# Mutational analysis of an antibody Fv designed against polyprenyl synthetase

The target was a polyprenyl synthetase from Pseudomonadaceae.

Target sequence: MQVYARAIGLAFQVQDDILDVESDTATLGKRQGADIARDKPTYPALLGLEAAKHYALELRDQALQALSPFDAAAEPLRQLARYIVERRH

Starting Fv, numbered sequentially along each chain: VH: QVQLKESGPGLVAPSQSLSITCTVSGFSLTSNAVSWIRQPPGKGLEWLGVIYSDGSTYYNSAFLSRLSISKDNSKSQVFLKMNSLQTDDTAIYYCVRSLFSENVVWGAGTTVTVSS VL: DVLMTQTPLSLPVSLGDQASISCRSSQSLSGSNIGNFFEWYLQKPGQSPQLLIYKISNRASGVPDRFSGSGSGTDFTLKINRVEAEDLGLYYCFQGLYLTKTFGGGTKLEIK

Here is the predicted structure of the unmutated complex.
């Protein structure tokens, strides 16, 4: 459970950062600098956008693997892990 | 009893395509990533790519034009295909469950020799 | 791509010696949670690689406490306190932070 919780928390943060970059790009470059200029490095700023997307998928699968010992009762947690990287919001 | 078993052609002629099957047991491909790694004779390890639980794939940049990874979740099989083989593609090829997890599991590997 | 340079390439030791293996990356692997993708592997003769150290400094299950990993940025070290015969083989550092995952060139730990 601790492995699951750490992986899902990081995946949530990485996905939020990805969505922020993709939203800024969609509204033109005028706002892309805001996240970079705030002294809080985002995962896309540190890794590049494609590597950040890769990292989110890795974290999702780490969370799913951590649930391997559990049966169908853990399915809501599996669905949450998949949702985090699939969400647009 | 997590296991991965690679099955490949052994010997392949240059310019031909390589196909290797990784048959897995003890875990589900819908909940685990599988990577491919190779080791040329007398040389180090080389990561080739990964297929994630959702089917997304990422490849080593040196192989993008000639490598594909796919799977059949219901058959518990992961496939490696590499086109345009050269003699320096001779290696042991491994499939690996959950690379970068403390619960990583490697297959035993299968040797592929590229020779005329 | 990130180049991982291991030194030395061959490390002859006597049993009981301390051994130290260096890995230098061509790009920084440091930052919050970025080190999560730096590992050491041991490959014993005739075997598949086995995970030794993950997340820079954490020993994998069953790995003796004579193994320790450290480092940050571009410089990483594996130390073996009191080398035993079962420790002989090829050691690889490995990074998974960037899109193309890369291994170091390997270090052969062998008896003098």
């Amino acid at each position: 459970m601790q492995v699951y919780a750490r992986a899902i928390g990081l995946a949530f943060q990485v996905q939020d950062d990805i969505l922020d970059v993709e939203s800024d790009t969609a509204t033109l470059g005028k706002r892309q600098g805001a996240d970079i200029a705030r002294d809080k490095p985002t995962y896309p700023a540190l890794l590049g956008l494609e590597a950040a997307k890769h990292y989110a998928l890795e974290l999702r699968d780490q969370a799913l693997q951590a649930l391997s010992p559990f049966d169908a009762a853990a399915e809501p947690l599996r669905q949450l892990a998949r949702y985090i990287v699939e969400r647009r919001h | 009893q997590v296991q991965l078993k690679e099955s490949g052609p052994g010997l392949v002629a240059p310019s031909q395509s390589l196909s290797i099957t990784c048959t897995v047991s003890g875990f589900s491909l819908t909940s685990n990533a599988v990577s491919w790694i190779r080791q040329p004779p007398g040389k180090g390890l080389e990561w080739l790519g990964v297929i994630y639980s959702d089917g997304s794939t990422y490849y080593n940049s040196a192989f993008l034009s000639r490598l594909s990874i796919s799977k059949d979740n219901s058959k518990s099989q992961v496939f490696l295909k590499m086109n345009s083989l050269q003699t320096d593609d001779t290696a042991i090829y491994y499939c690996v469950r959950s690379l970068f997890s403390e619960n990583v599991v490697w297959g035993a590997g299968t040797t592929v020799t590229v020779s005329s | 791509d990130v180049l991982m340079t291991q030194t030395p390439l061959s490390l002859p030791v006597s049993l009981g010696d301390q051994a130290s293996i260096s890995c230098r990356s061509s790009q920084s692997l440091s930052g919050s949670n970025i080190g999560n993708f730096f590992e050491w592997y041991l490959q014993k003769p005739g075997q598949s690689p086995q995970l030794l150290i993950y997340k820079i400094s954490n020993r994998a299950s069953g790995v003796p406490d004579r193994f320790s990993g450290s480092g940050s940025g571009t410089d990483f070290t594996l130390k073996i306190n009191r080398v035993e015969a079962e420790d002989l083989g090829l050691y690889y550092c490995f990074q998974g932070l960037y899109l193309t995952k890369t291994f170091g060139g390997g270090t052969k730990l062998e008896i003098k």

All structures and binding outcomes were computed, and none was tested experimentally.

## 1. VH A33L/Y52P

VH A33L/Y52P was predicted to greatly underperform its parent, the starting design. In the parent, VH A33 lay against target D61, while VH Y52 covered target H54, L57, E58 and D61 and hydrogen-bonded to H54 and E58. The mutant yielded no reliable complex, possibly through loss of the ring, crowding by leucine, or both.

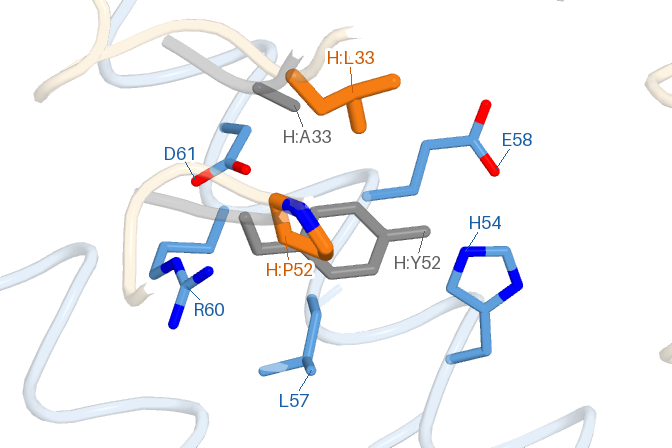
VH A33L/Y52P, with old side chains in gray, new ones in orange, and target H54, L57, E58 and D61 in blue. The close-ups each come from a single predicted structure, whose polar contacts are dashed; the discussion ignores those that don't recur across predictions.

## 2. VH S53R/S101L

VH S53R/S101L likely disfavored complex formation strongly, leaving no well-defined binding mode. VH S53 had hydrogen-bonded to target R60 and D61, and VH S101 to target Q65. Arginine would bring bulk and like charge beside target R60, and leucine has no hydroxyl to offer Q65.

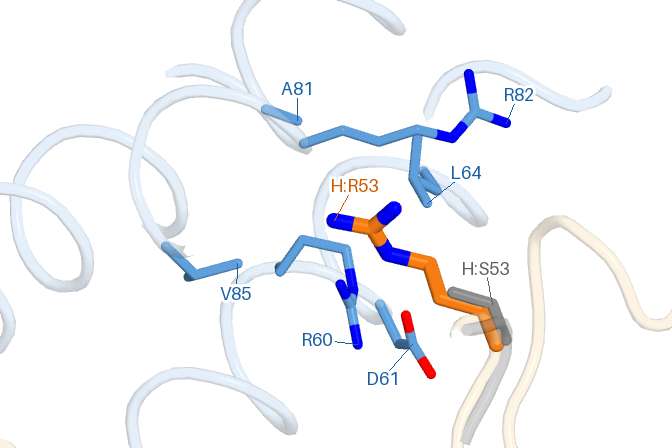
VH S53R overlaid on the parent's pose, near target R60, D61 and L64.

## 3. VH D54L/F100P

The predicted affinity of VH D54L/F100P was far lower than the parent's, and its placement was uncertain. Leucine removed the carboxylate that formed a salt bridge with target R60. VH F100 had only grazed target E58 and Q62, but proline could also have distorted CDR-H3.

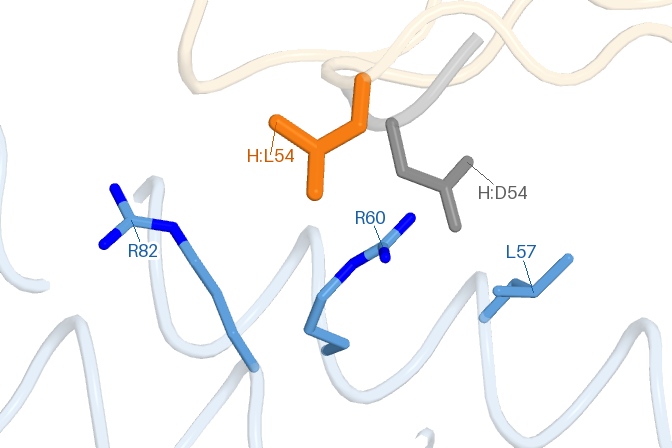
VH D54L with target L57, R60 and R82.

## 4. VH Y52I/S53Y/F100L

The computed consequence of VH Y52I/S53Y/F100L was a large loss in binding, with no dependable docking. The mutations took the flat ring from VH 52 and put a bulky one at VH 53, where serine had bonded to target R60 and D61. Either could have spoiled the fit, and VH F100L may have contributed.

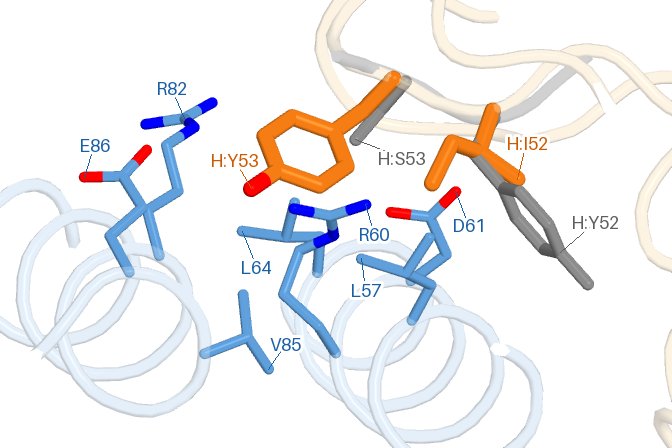
VH Y52I/S53Y overlaid on the parent's pose, near target L57, R60, D61 and L64.

## 5. VH S53G/VL G31L

VH S53G/VL G31L was predicted to bind much worse and could not be placed reliably. VL G31 had made no consistent contact. Glycine at VH 53 adds no bulk, so the missing hydroxyl beside target R60 and D61 was a plausible cause, although the VL mutation could not be excluded.

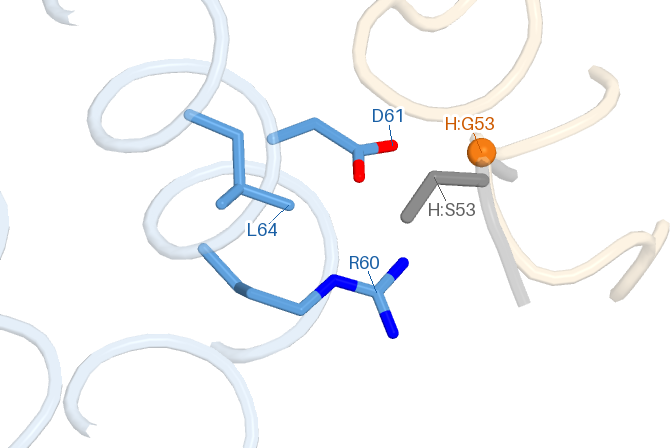
VH S53G with target R60, D61 and L64.

## 6. VH S53E

In modelled binding, VH S53E fell far short of the parent. This mutation alone was enough to leave the complex poorly defined. Glutamate might have paired with target R60, but it is longer than serine, lacks its hydroxyl donor and would repel target D61. Together with the arginine, tyrosine and glycine mutants, this suggested a need for a small hydrogen-bonding side chain.

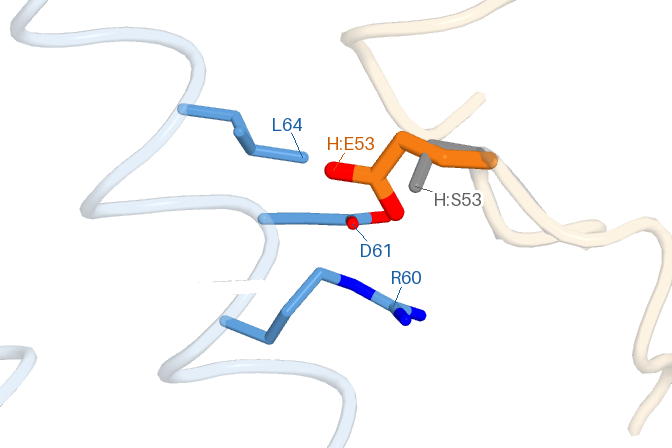
VH S53E overlaid on the parent's pose, near target R60, D61 and L64.

## 7. VL N36M

VL N36M likely left complex formation about unchanged. Asparagine had brushed target L10 and Y55, whereas methionine made no persistent contact, and nearby VL I34 gained packing against target Y43. The position appeared peripheral, and the starting design remained the parent.

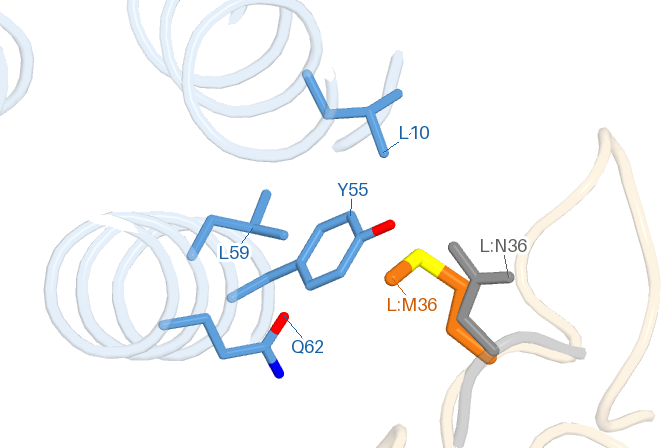
VL N36M with target L10, Y55, L59 and Q62.

## 8. VH Y58H/VL L97I

Predicted affinity was higher for VH Y58H/VL L97I, which became the parent. The smaller ring at VH 58 kept contact with target H54 but left L57, and VL I97 met target L47 as leucine had. Elsewhere, VH S31 gained packing with target L64 and a backbone-to-backbone hydrogen bond with Q65, against which VH N32 also settled.

VH Y52 lost its packing with target H54 and both hydrogen bonds. The new CDR-H1 contacts may have outweighed these losses, but neither mutation could be credited individually.

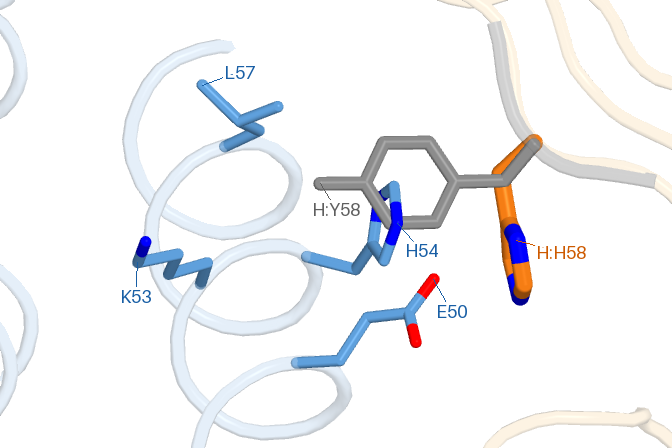
VH Y58H with target E50, K53, H54 and L57.

## 9. VH S98R/VL N36Y/VL L99R

For VH S98R/VL N36Y/VL L99R, the computed result was a large loss in binding, with no credible complex. VH S98 and VL N36 had made only marginal contacts, while VL L99 rested on target E50 and A51. All three replacements were larger and two added positive charge, so crowding or poorly accommodated charge may have been responsible.

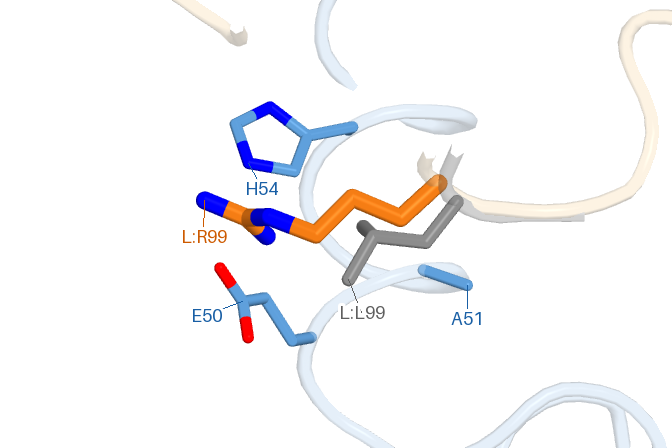
VL L99R overlaid on the parent's pose, near target E50, A51 and H54.

## 10. VH Y52F/S98D

VH Y52F/S98D was predicted to bind worse than the parent. Phenylalanine kept the packing with target L57 and E58 and gained H54, but lost D61. Aspartate, like serine, only skimmed target Q65. The cost may have come from removing the tyrosine hydroxyl or from introducing an unpaired charge.

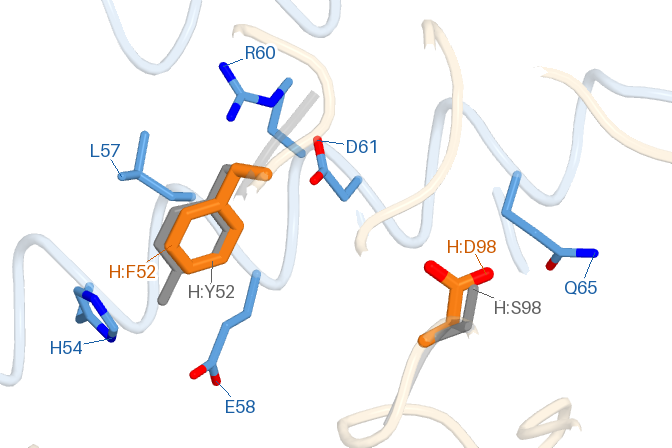
VH Y52F/S98D with target H54, L57, E58, D61 and Q65.

## 11. VH Y52A/R97K

VH Y52A/R97K underperformed the parent by a wide margin in predicted binding and had no settled orientation. VH R97 had scarcely reached target Q65, although it may have supported CDR-H3. Alanine could hardly span target L57, E58 and D61 as tyrosine had, consistent with the earlier mutants lacking this ring.

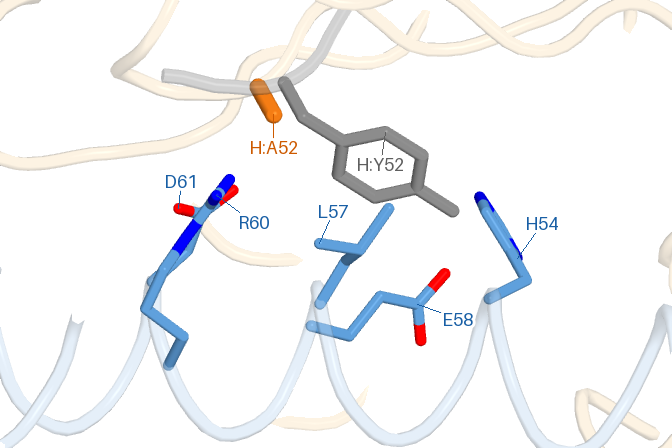
VH Y52A with target H54, L57, E58 and D61.

## 12. VH S56R

VH S56R likely favored complex formation and was carried forward. Serine had only just reached target L57, whereas arginine lay against it and formed a salt bridge with target E86. Its length and charge apparently outweighed the like-charge approaches of VH R56 to target R60 and VH D54 to target E86. VH Y52 also regained its hydrogen bond to target H54, while VH S31 lost its packing with target L64.

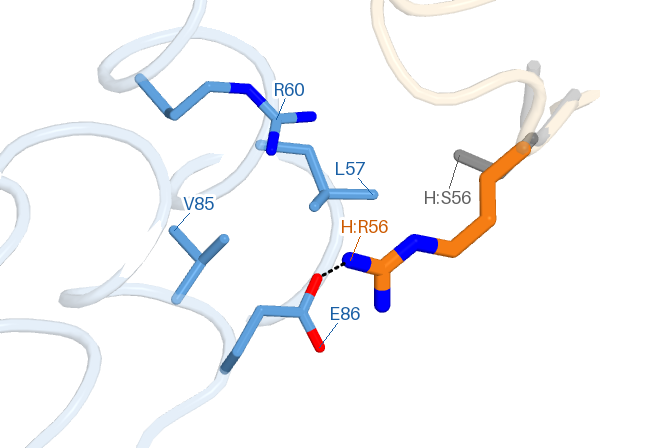
VH S56R with target L57, R60, V85 and E86.

## 13. VL I34F

The modelled affinity of VL I34F was about the same as the parent's, and the mutation was not kept. Phenylalanine preserved isoleucine's contacts with target L46 and L47 and added Y43. The contacts did not explain why this extra packing brought no benefit.

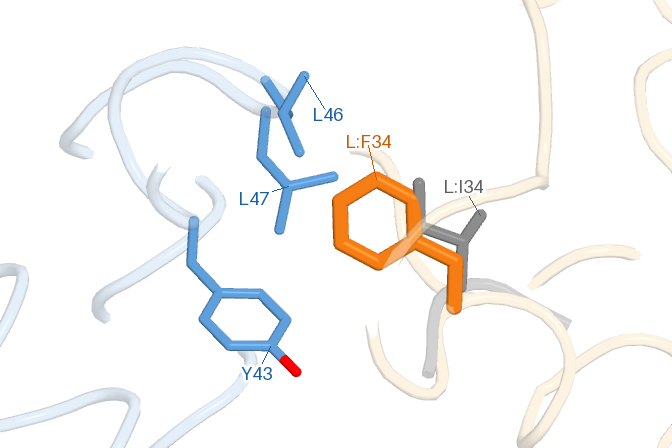
VL I34F with target Y43, L46 and L47.

## 14. VL L99T/T100S

VL L99T/T100S made no appreciable difference to computed binding and was not retained. Threonine at VL 99 loosened the packing with target E50 and A51, and VL 100 made no lasting contact in either form.

Hydrogen bonds formed from VH N32 and S98 to target Q65 and from VH H58 to target H54. These may have offset the loss of VH A33 packing with target D61 and of hydrogen bonds from VH Y52 to target H54 and the VH F100 backbone to target Q62.

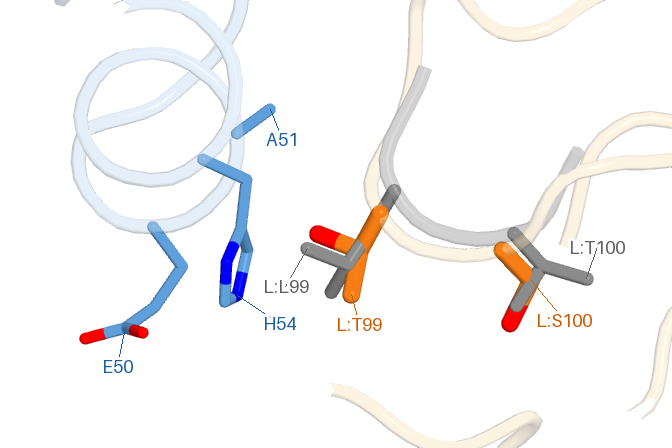
VL L99T/T100S with target E50, A51 and H54.

## 15. VL G96F/I97Y/T100S

VL G96F/I97Y/T100S was predicted to bind better and replaced the parent. VL I97 had packed only against target L47, whereas tyrosine covered both L46 and L47 and hydrogen-bonded to the L46 backbone. VL 96 and 100 had no stable contacts before or after.

VH S31 returned to target L64, while the new bonds to target Q65 and the lost VH contacts matched those of the neutral mutant 14. Tyrosine was therefore a plausible source of the gain, but it was not tested alone, and VL F96 may have reshaped the loop.

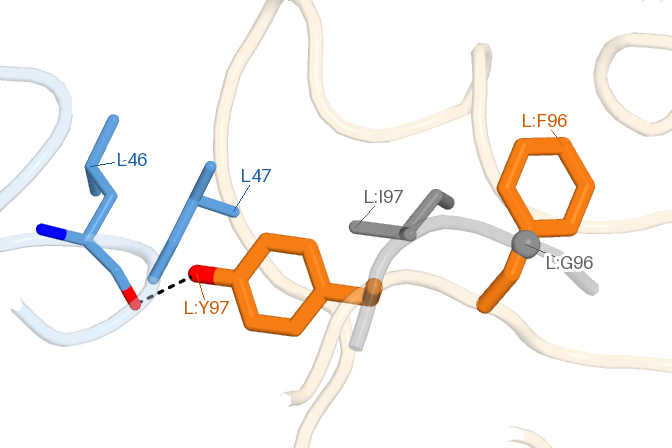
VL G96F/I97Y with target L46 and L47.

## Final design and interface preferences

Mutant 15 was the best design, with predicted binding far better than at the start. It carried VH S56R/Y58H and VL G96F/L97Y/T100S.

Final Fv: VH: QVQLKESGPGLVAPSQSLSITCTVSGFSLTSNAVSWIRQPPGKGLEWLGVIYSDGRTHYNSAFLSRLSISKDNSKSQVFLKMNSLQTDDTAIYYCVRSLFSENVVWGAGTTVTVSS VL: DVLMTQTPLSLPVSLGDQASISCRSSQSLSGSNIGNFFEWYLQKPGQSPQLLIYKISNRASGVPDRFSGSGSGTDFTLKINRVEAEDLGLYYCFQFYYLSKTFGGGTKLEIK

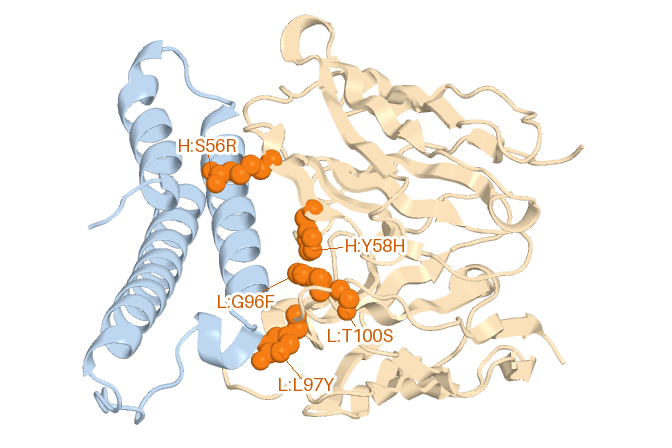
The final complex, with the target in pale blue, the Fv in pale orange and side chains differing from the start as orange spheres.

The predictions favored an interface anchored by CDR-H2 on the helical target surface from H54 to Q65. The clearest preferences, each supported by a single mutation, were a small serine at VH 53 to bond with target R60 and D61, and a long, positive arginine at VH 56 to reach target L57 and E86. Combined mutants also supported tyrosine at VH 52 and aspartate at VH 54 opposite target R60, with histidine accommodated at VH 58.

On either side, the best model placed small polar residues at VH 32 and 98 against target Q65, and a hydrogen-bonding aromatic residue at VL 97 over target L46 and L47. Larger hydrophobic side chains at VL 34 or 36 offered no predicted advantage. The predictions argued against replacing VH S53 and, less directly, against removing the VH 52 ring or VH 54 charge, placing proline at VH 52 or 100, or adding charge at VH 98 or VL 99.